# Designing a minibinder for a Suillus DUF6699 protein

The binder covers a mixed surface on its target, a DUF6699 domain-containing protein from Suillus: a partly nonpolar helical face and two proline-containing loops, bordered by charged side chains.

Target sequence: MTYVRYDIRKPAREGIMLTTWQQVYHIPAFVAPTYEILIISKAFPWSMVIRAPAGSVVTCGAIFEGLHEMLHKHIEDSEWAIVALDKTRREAIEKAAKARQEKDKDKRLKRIDWLGDTPMFKGLEKDEEFEKKRHLPGSDTVAETWVVRFGKP

Starting binder: GLEELLEELKEKSKKTKSAEEFMKLFKKYMSLIVNEIKNGGYSKEEVDKAFDFLFNILKEQRAKFSADDILYAIIESLKIKKNFDEAFAKQ

The two are predicted to dock like this:
Amino acid sequence: MTYVRYDIRKPAREGIMLTTWQQVYHIPAFVAPTYEILIISKAFPWSMVIRAPAGSVVTCGAIFEGLHEMLHKHIEDSEWAIVALDKTRREAIEKAAKARQEKDKDKRLKRIDWLGDTPMFKGLEKDEEFEKKRHLPGSDTVAETWVVRFGKP
Amino acid sequence: GLEELLEELKEKSKKTKSAEEFMKLFKKYMSLIVNEIKNGGYSKEEVDKAFDFLFNILKEQRAKFSADDILYAIIESLKIKKNFDEAFAKQ
């Protein structure tokens, strides 16, 4: 996972070198059989669950496709209202959205706009301290939690 | 009761001096609030009002400390509220 260069702005089969994608998309993402994970990040305020289909394990392809799908959802109005108080964060997100909208013509904000100029996947890691920090009573029963990082090209 | 827990959280949150201190307080009360809702026989309208009150507390603390952990807590609390809404819909 840590050796794959992926620009999350693009679908996995376009944003990862084709030869790399063909080699990794079907490979189990973890050494131990893993059927469900929670992904969190310091780069964004959402979490996502990746569940393997029945009879399968979580693959590298499922992680990359899941990250792309989650980050290309629109930012909800209720979420955006909270960000509006942070002028610097708001302006960075709006700047990224303007650049993206020239290509995909979707005038609504997307979660990926939150990443600003850091769209490069930089790996998954365990971080028990951060996992504890983000845990909230009343949340769904937690599968194994992994932290994704993003960076500049 | 639910109203009392929310008022206690509000009053104590006024005295917190950091995002870390507030989040520790918030997690304690969130556990109590979730349990109270599950066990207390509250209507959907009462739960809606409680979450509105809770979101106002979170928004005030987000503005005060400007911490991403508080922002995450707001977003995660929206998901928890959705779970309660789904539970009410099945009744």

All structures and outcomes here are computed rather than measured, so real binding may differ.

Initially, the binder's fourth helix lies across target P45, I82 and W114, while its second helix meets the target loop around L136. Each step is compared with the working design, the best variant so far. Residues belong to the binder unless identified as the target's.

## Step 1

What does Y72->W do in helix 4?

Prediction: The variant is expected to bind about equally well, so the working design is unchanged.

Tyrosine rests against target P45, S47 and R134. The larger tryptophan trades target S47 for H135 and L136, and binder M30 also reaches target L136. However, D69 loses its salt bridges to target K133 and R134, so gains and losses may cancel.

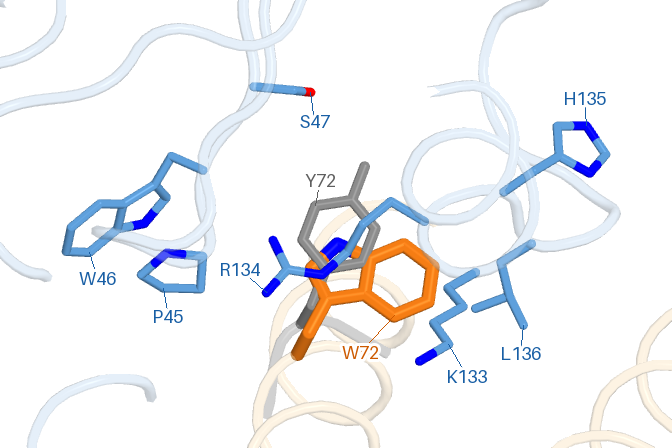
Y72->W, with the old side chain in gray, the new one in orange, and target residues including P45, R134 and L136 in blue. Here and below, any dashes link polar atoms that lie close in one sampled model; the text counts only contacts that most of the models share.

## Step 2

What follows from pairing K27->L in helix 2 with I80->L in helix 4?

Prediction: A weaker binder is expected, and neither replacement is kept.

K27 hydrogen-bonds to the backbone of target K132, K133 and H135, whereas leucine can only lean against target K133. Position 80 keeps target G138 but loses L136. Despite new contacts from M30 and Y72, both F26 and V34 lose their hold on the target loop. The missing hydrogen bonds are a plausible cause, though this pair cannot establish that.

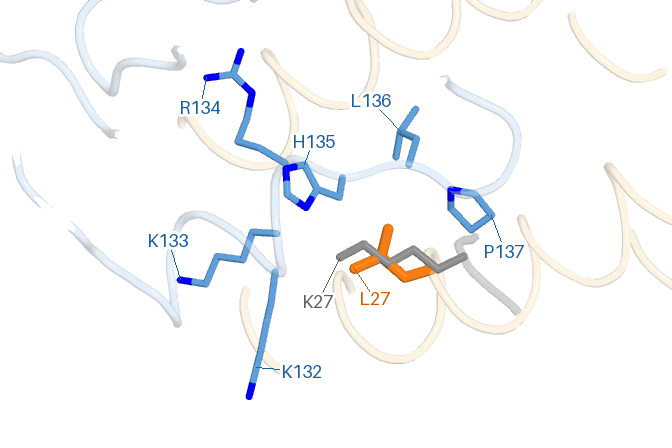
K27->L beside target K132 through P137.

## Step 3

How does helix 4 respond to D68->L with E76->D?

Prediction: This is expected to be a much weaker binder, and it is set aside.

In the working design, D68 forms a salt bridge with target R89, while E76 touches target L136 and hydrogen-bonds to target S139. Leucine removes a charge and aspartate shortens the reach. The variant cannot be placed reliably on the target, so its contacts are unknown.

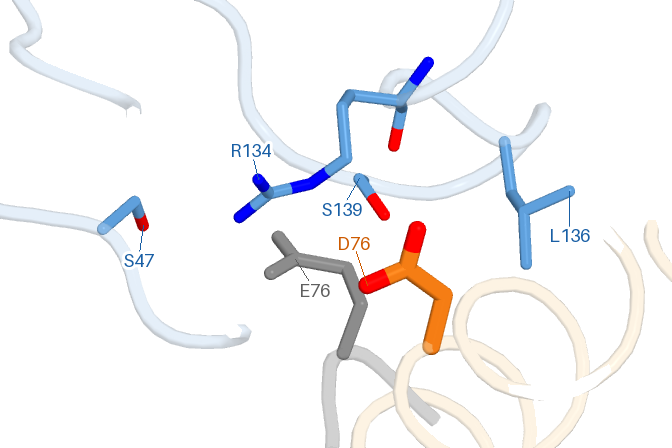
E76->D with target S47, R134, L136 and S139.

## Step 4

What happens with A63->I in helix 3 and D68->K in helix 4?

Prediction: The pair is expected to give a much weaker binder and is dropped.

Position 63 has no consistent target contact before or after. Lysine at 68 turns the salt bridge with target R89 into a meeting of positive charges, and K27 loses its bonds to the backbone of target K133 and H135. Repulsion or the added bulk at 63 could contribute.

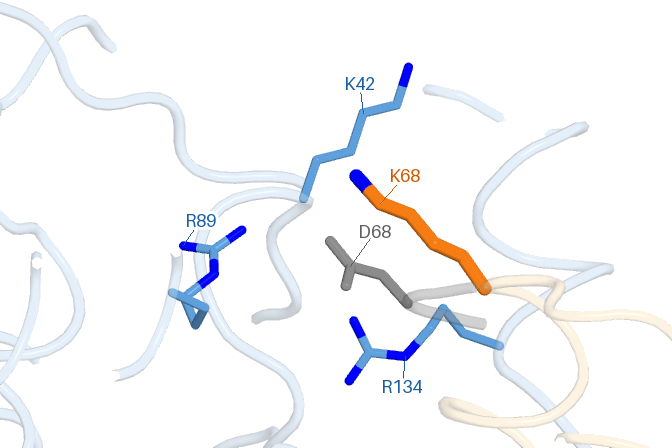
D68->K near target K42, R89 and R134.

## Step 5

What is the effect of A73->K and L78->K, both in helix 4?

Prediction: A much weaker binder is expected, so the working design stands.

A73 only grazes target L136, as L78 does target S78. No dependable bound arrangement emerges with the lysines. Long, charged side chains may fit poorly at these nonpolar positions, but their effects cannot be separated.

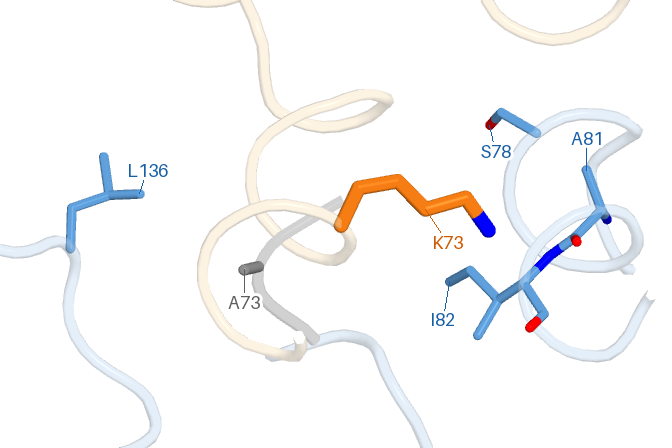
A73->K with target S78, A81, I82 and L136.

## Step 6

What does D68->K do alone?

Prediction: Expected binding is about the same, and D68 stays.

The salt bridge gives way to glancing contact with target K42 and R89. D69 also loses its salt bridges, but M30 reaches target P137, and Y72 gains target F130 and a hydrogen bond to the target K42 backbone. These may compensate. The large loss in step 4 therefore seems to involve A63->I, alone or in combination.

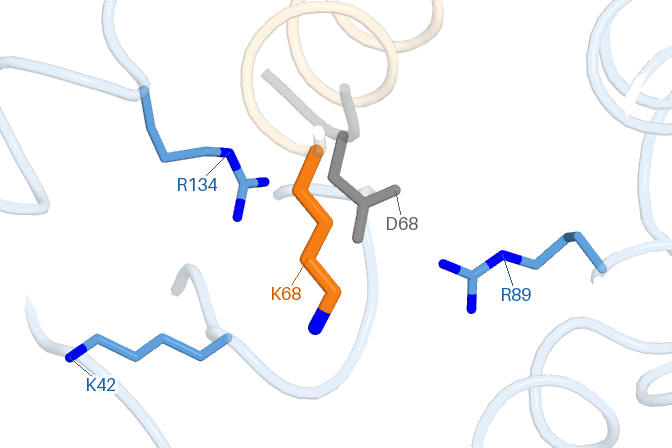
D68->K alongside target K42, R89 and R134.

## Step 7

How does I80->L fare by itself?

Prediction: It is expected to be a comparable binder and is not adopted.

Leucine, equally large but differently branched, retains target G138 and gives up target L136. Binder K82 gains a salt bridge with target E76, while D69 loses one with target R134. This tolerance points toward K27->L as the likelier problem in step 2.

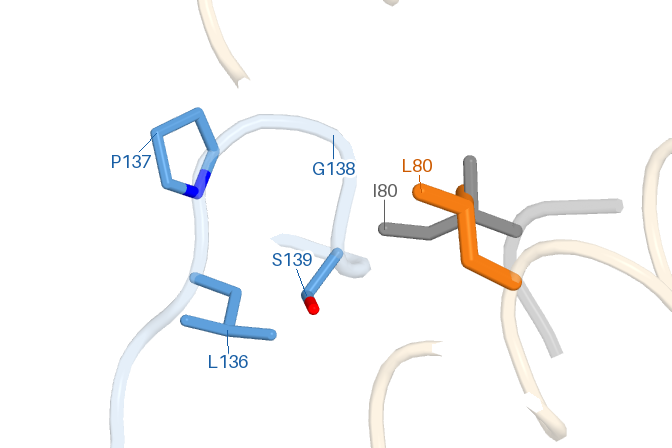
I80->L beside target L136 through S139.

## Step 8

What comes of reversing a helix 2 charge with K27->E?

Prediction: The result is expected to be a weaker binder, so K27 remains.

Lysine donates hydrogen bonds to backbone carbonyls where a target helix ends. Glutamate cannot do this and merely brushes target H135 and P137. D69 also loses its bridge to target R134. Together with step 2, this suggests that the site prefers a positively charged donor.

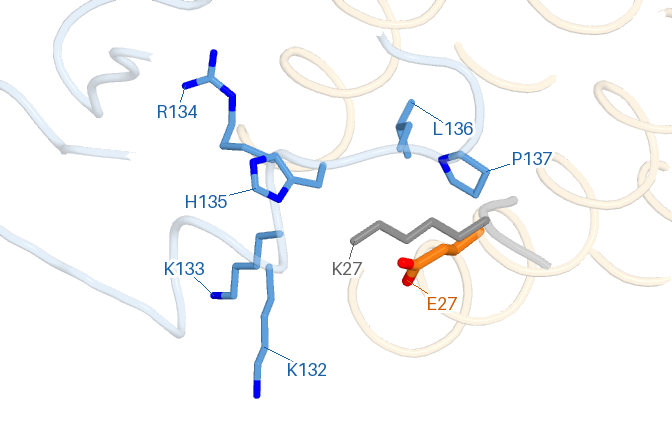
K27->E with target K132, K133, H135 and P137.

## Step 9

What if K59->T in helix 3 accompanies E76->L in helix 4?

Prediction: The combination is expected to be a much weaker binder and is discarded.

K59 makes only marginal contact with target I82, whereas E76 has a hydrogen bond to target S139 that leucine cannot form. The variant's placement is too uncertain to read new contacts. As in step 3, suspicion falls on replacing E76, but neither step isolates it.

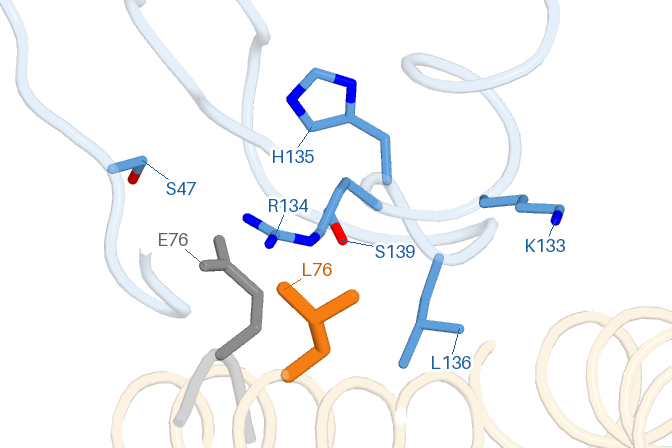
E76->L among target S47, R134, L136 and S139.

## Step 10

How does S13->A in helix 1 affect the design?

Prediction: No appreciable change in binding is expected, and S13 is retained.

Neither side chain makes lasting contact with the target. Alanine generally suits helices, but no benefit shows here.

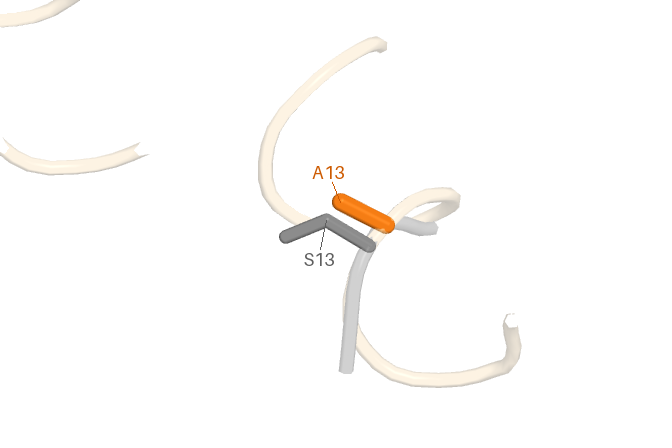
S13->A, with no target residue near enough to draw.

## Step 11

What does S66->L do in the loop before helix 4?

Prediction: This is expected to be a stronger binder, and it becomes the working design.

Serine has no regular partner, while leucine reaches target D86. M30 gains target P137 and K79 forms a salt bridge with target D140, although D69 loses its bridge to target R134. Leucine probably helps by covering more surface, since even aspartate offers carbon atoms to rest against.

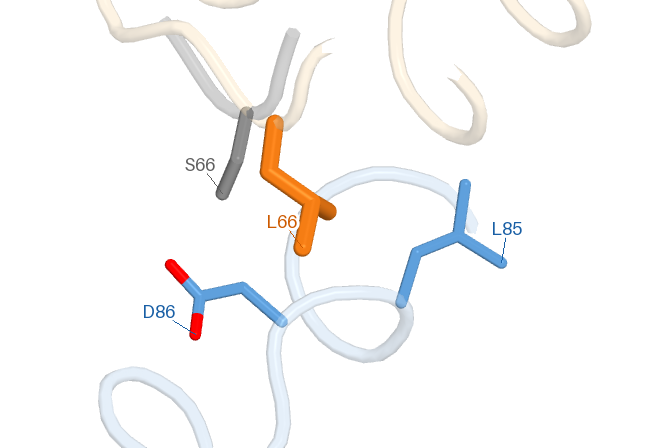
S66->L next to target L85 and D86.

## Step 12

With L66 in place, what follows from I75->T in helix 4?

Prediction: A weaker binder is expected, so I75 stays.

Isoleucine nestles against target P45, W46 and E79. Threonine keeps only target P45, adding a hydrogen bond to its backbone, and L71 also reaches that proline. The new bond apparently does not repay the lost nonpolar contact.

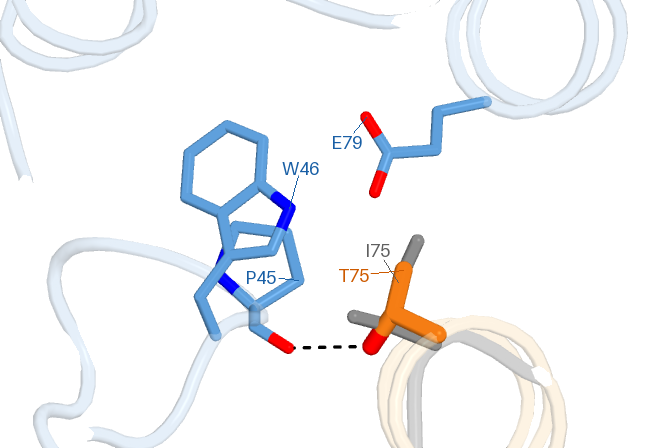
I75->T with target P45, W46 and E79.

## Step 13

What is the effect of L71->P in helix 4?

Prediction: Proline is expected to make a much weaker binder and is not kept.

Leucine lies against target W114, whereas proline meets target I82. R62 loses its salt bridge to target D86, and I75 loses target W46 while gaining I82. Proline lacks the backbone hydrogen a helix needs, so distortion may explain these wider shifts.

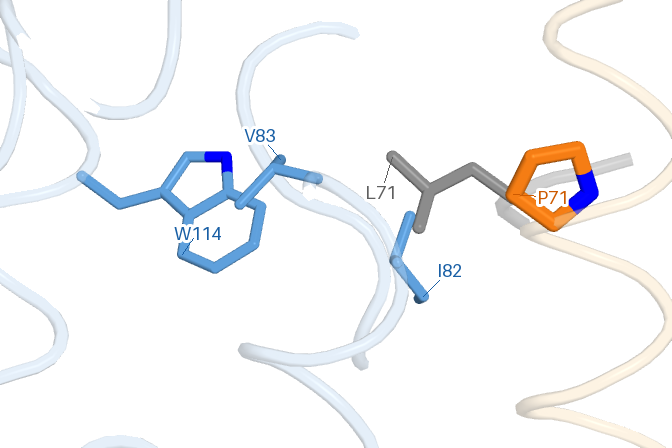
L71->P near target I82, V83 and W114.

## Step 14

How do F26->L and K27->T act together in helix 2?

Prediction: They are expected to yield a weaker binder, and both are left behind.

Position 26 still touches target L136, though I80 no longer does. Threonine at 27 contacts target P137 but lacks lysine's bonds to the backbone of target K132 and K133. That loss fits the other K27 replacements, although the smaller side chain at 26 may contribute.

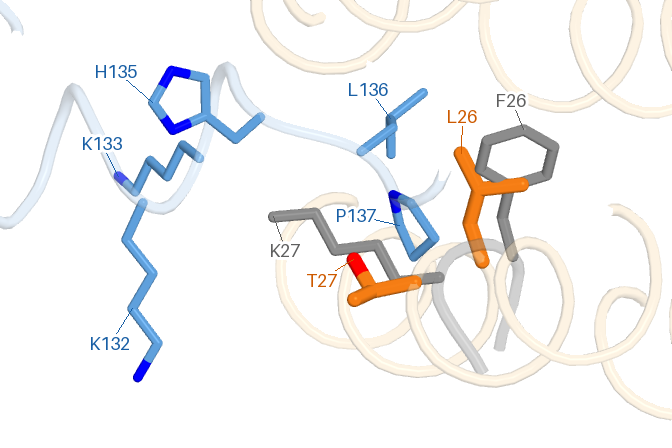
F26->L and K27->T beside target K132, K133, L136 and P137.

## Step 15

What happens when D68->L is the only replacement?

Prediction: A much weaker binder is expected, and the working design keeps D68.

The salt bridge to target R89 dwindles to a faint contact. That alone does not explain the result, because lysine also loses the bridge in step 6 at little cost. Perhaps this charged neighborhood needs a polar side chain, although step 6 differs in having serine at 66.

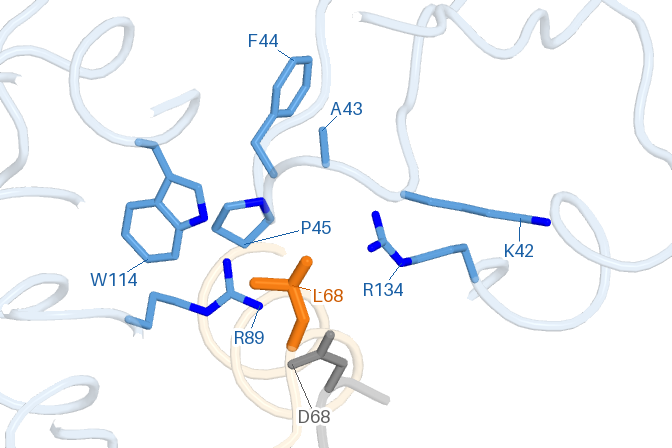
D68->L among target K42, P45, R89, W114 and R134.

## Step 16

What comes of S31->G in helix 2 with I74->Y in helix 4?

Prediction: The pair is expected to make a stronger binder, and both join the working design.

Glycine largely gives up serine's contact with target P137. Tyrosine preserves isoleucine's contact with target I82 and adds a hydrogen bond to the target S78 backbone. R62 now meets target I82, and L78 settles against target S78 and E79. Tyrosine's ring and hydroxyl suit this surface, but neither replacement is tested alone.

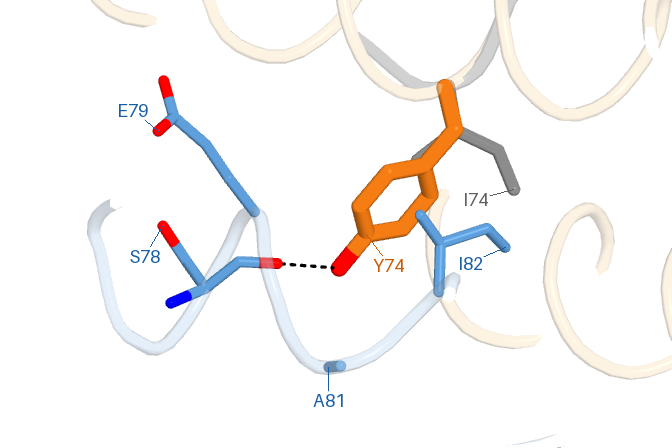
I74->Y with target S78, E79, A81 and I82.

## Step 17

What does R62->Y do in helix 3?

Prediction: A stronger binder is expected, and Y62 is carried forward.

Arginine touches target I82 and forms a salt bridge with target D86, but sits near the positive target R89. Neutral tyrosine spreads across target I82, L85 and D86. K59 gains target I82 and L85, and D69 regains its bridge to target R134, while Y72 loses target F130 and K79 loses target D140. Broader packing and relief from repulsion probably outweigh the lost salt bridges.

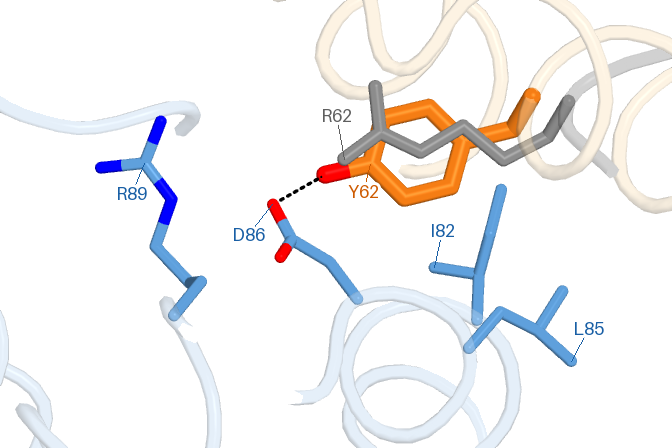
R62->Y beside target I82, L85, D86 and R89.

## The resulting design

The best design overall combines S31->G, R62->Y, S66->L and I74->Y. It is expected to be a much stronger binder than the start, and its interface is predicted with confidence.

Final sequence: GLEELLEELKEKSKKTKSAEEFMKLFKKYMGLIVNEIKNGGYSKEEVDKAFDFLFNILKEQYAKFLADDILYAYIESLKIKKNFDEAFAKQ

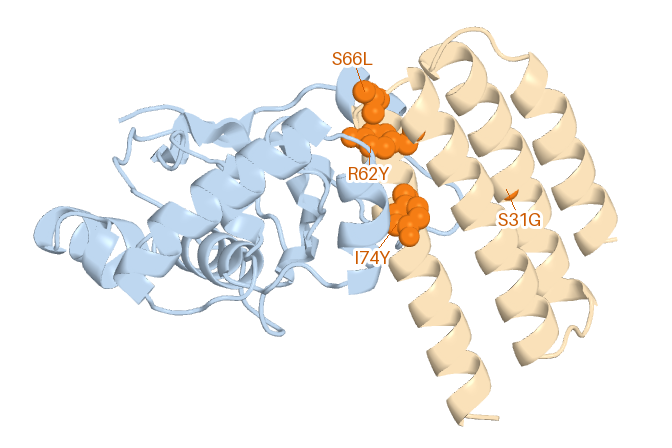
The whole final complex, with the target in pale blue, the binder in pale orange and side chains that differ from the start as orange spheres.

## What this target wants from a binder

The predictions favor an intact helix 4 with nonpolar L71 and I75 against target P45, W46 and W114. Position 72 accepts tyrosine or tryptophan, and position 80 isoleucine or leucine. Along target S78 to D86, they favor large, uncharged side chains: tyrosine at 62, leucine at 66 and, in combination with G31, tyrosine at 74.

Around this center, the favored design holds the target's L136 to G138 loop with F26 and V34, and uses the long, positive K27 to bond to target backbone. It keeps E76 facing target S47 and S139, though the evidence there comes only from paired replacements. D68 and D69 face target R89, K133 and R134, but individual salt bridges appear dispensable.

The predictions argue against proline at 71, a small polar residue at 75, leucine at 68 and giving up lysine at 27. They also disfavor lysines at both 73 and 78, and isoleucine at 63 combined with lysine at 68.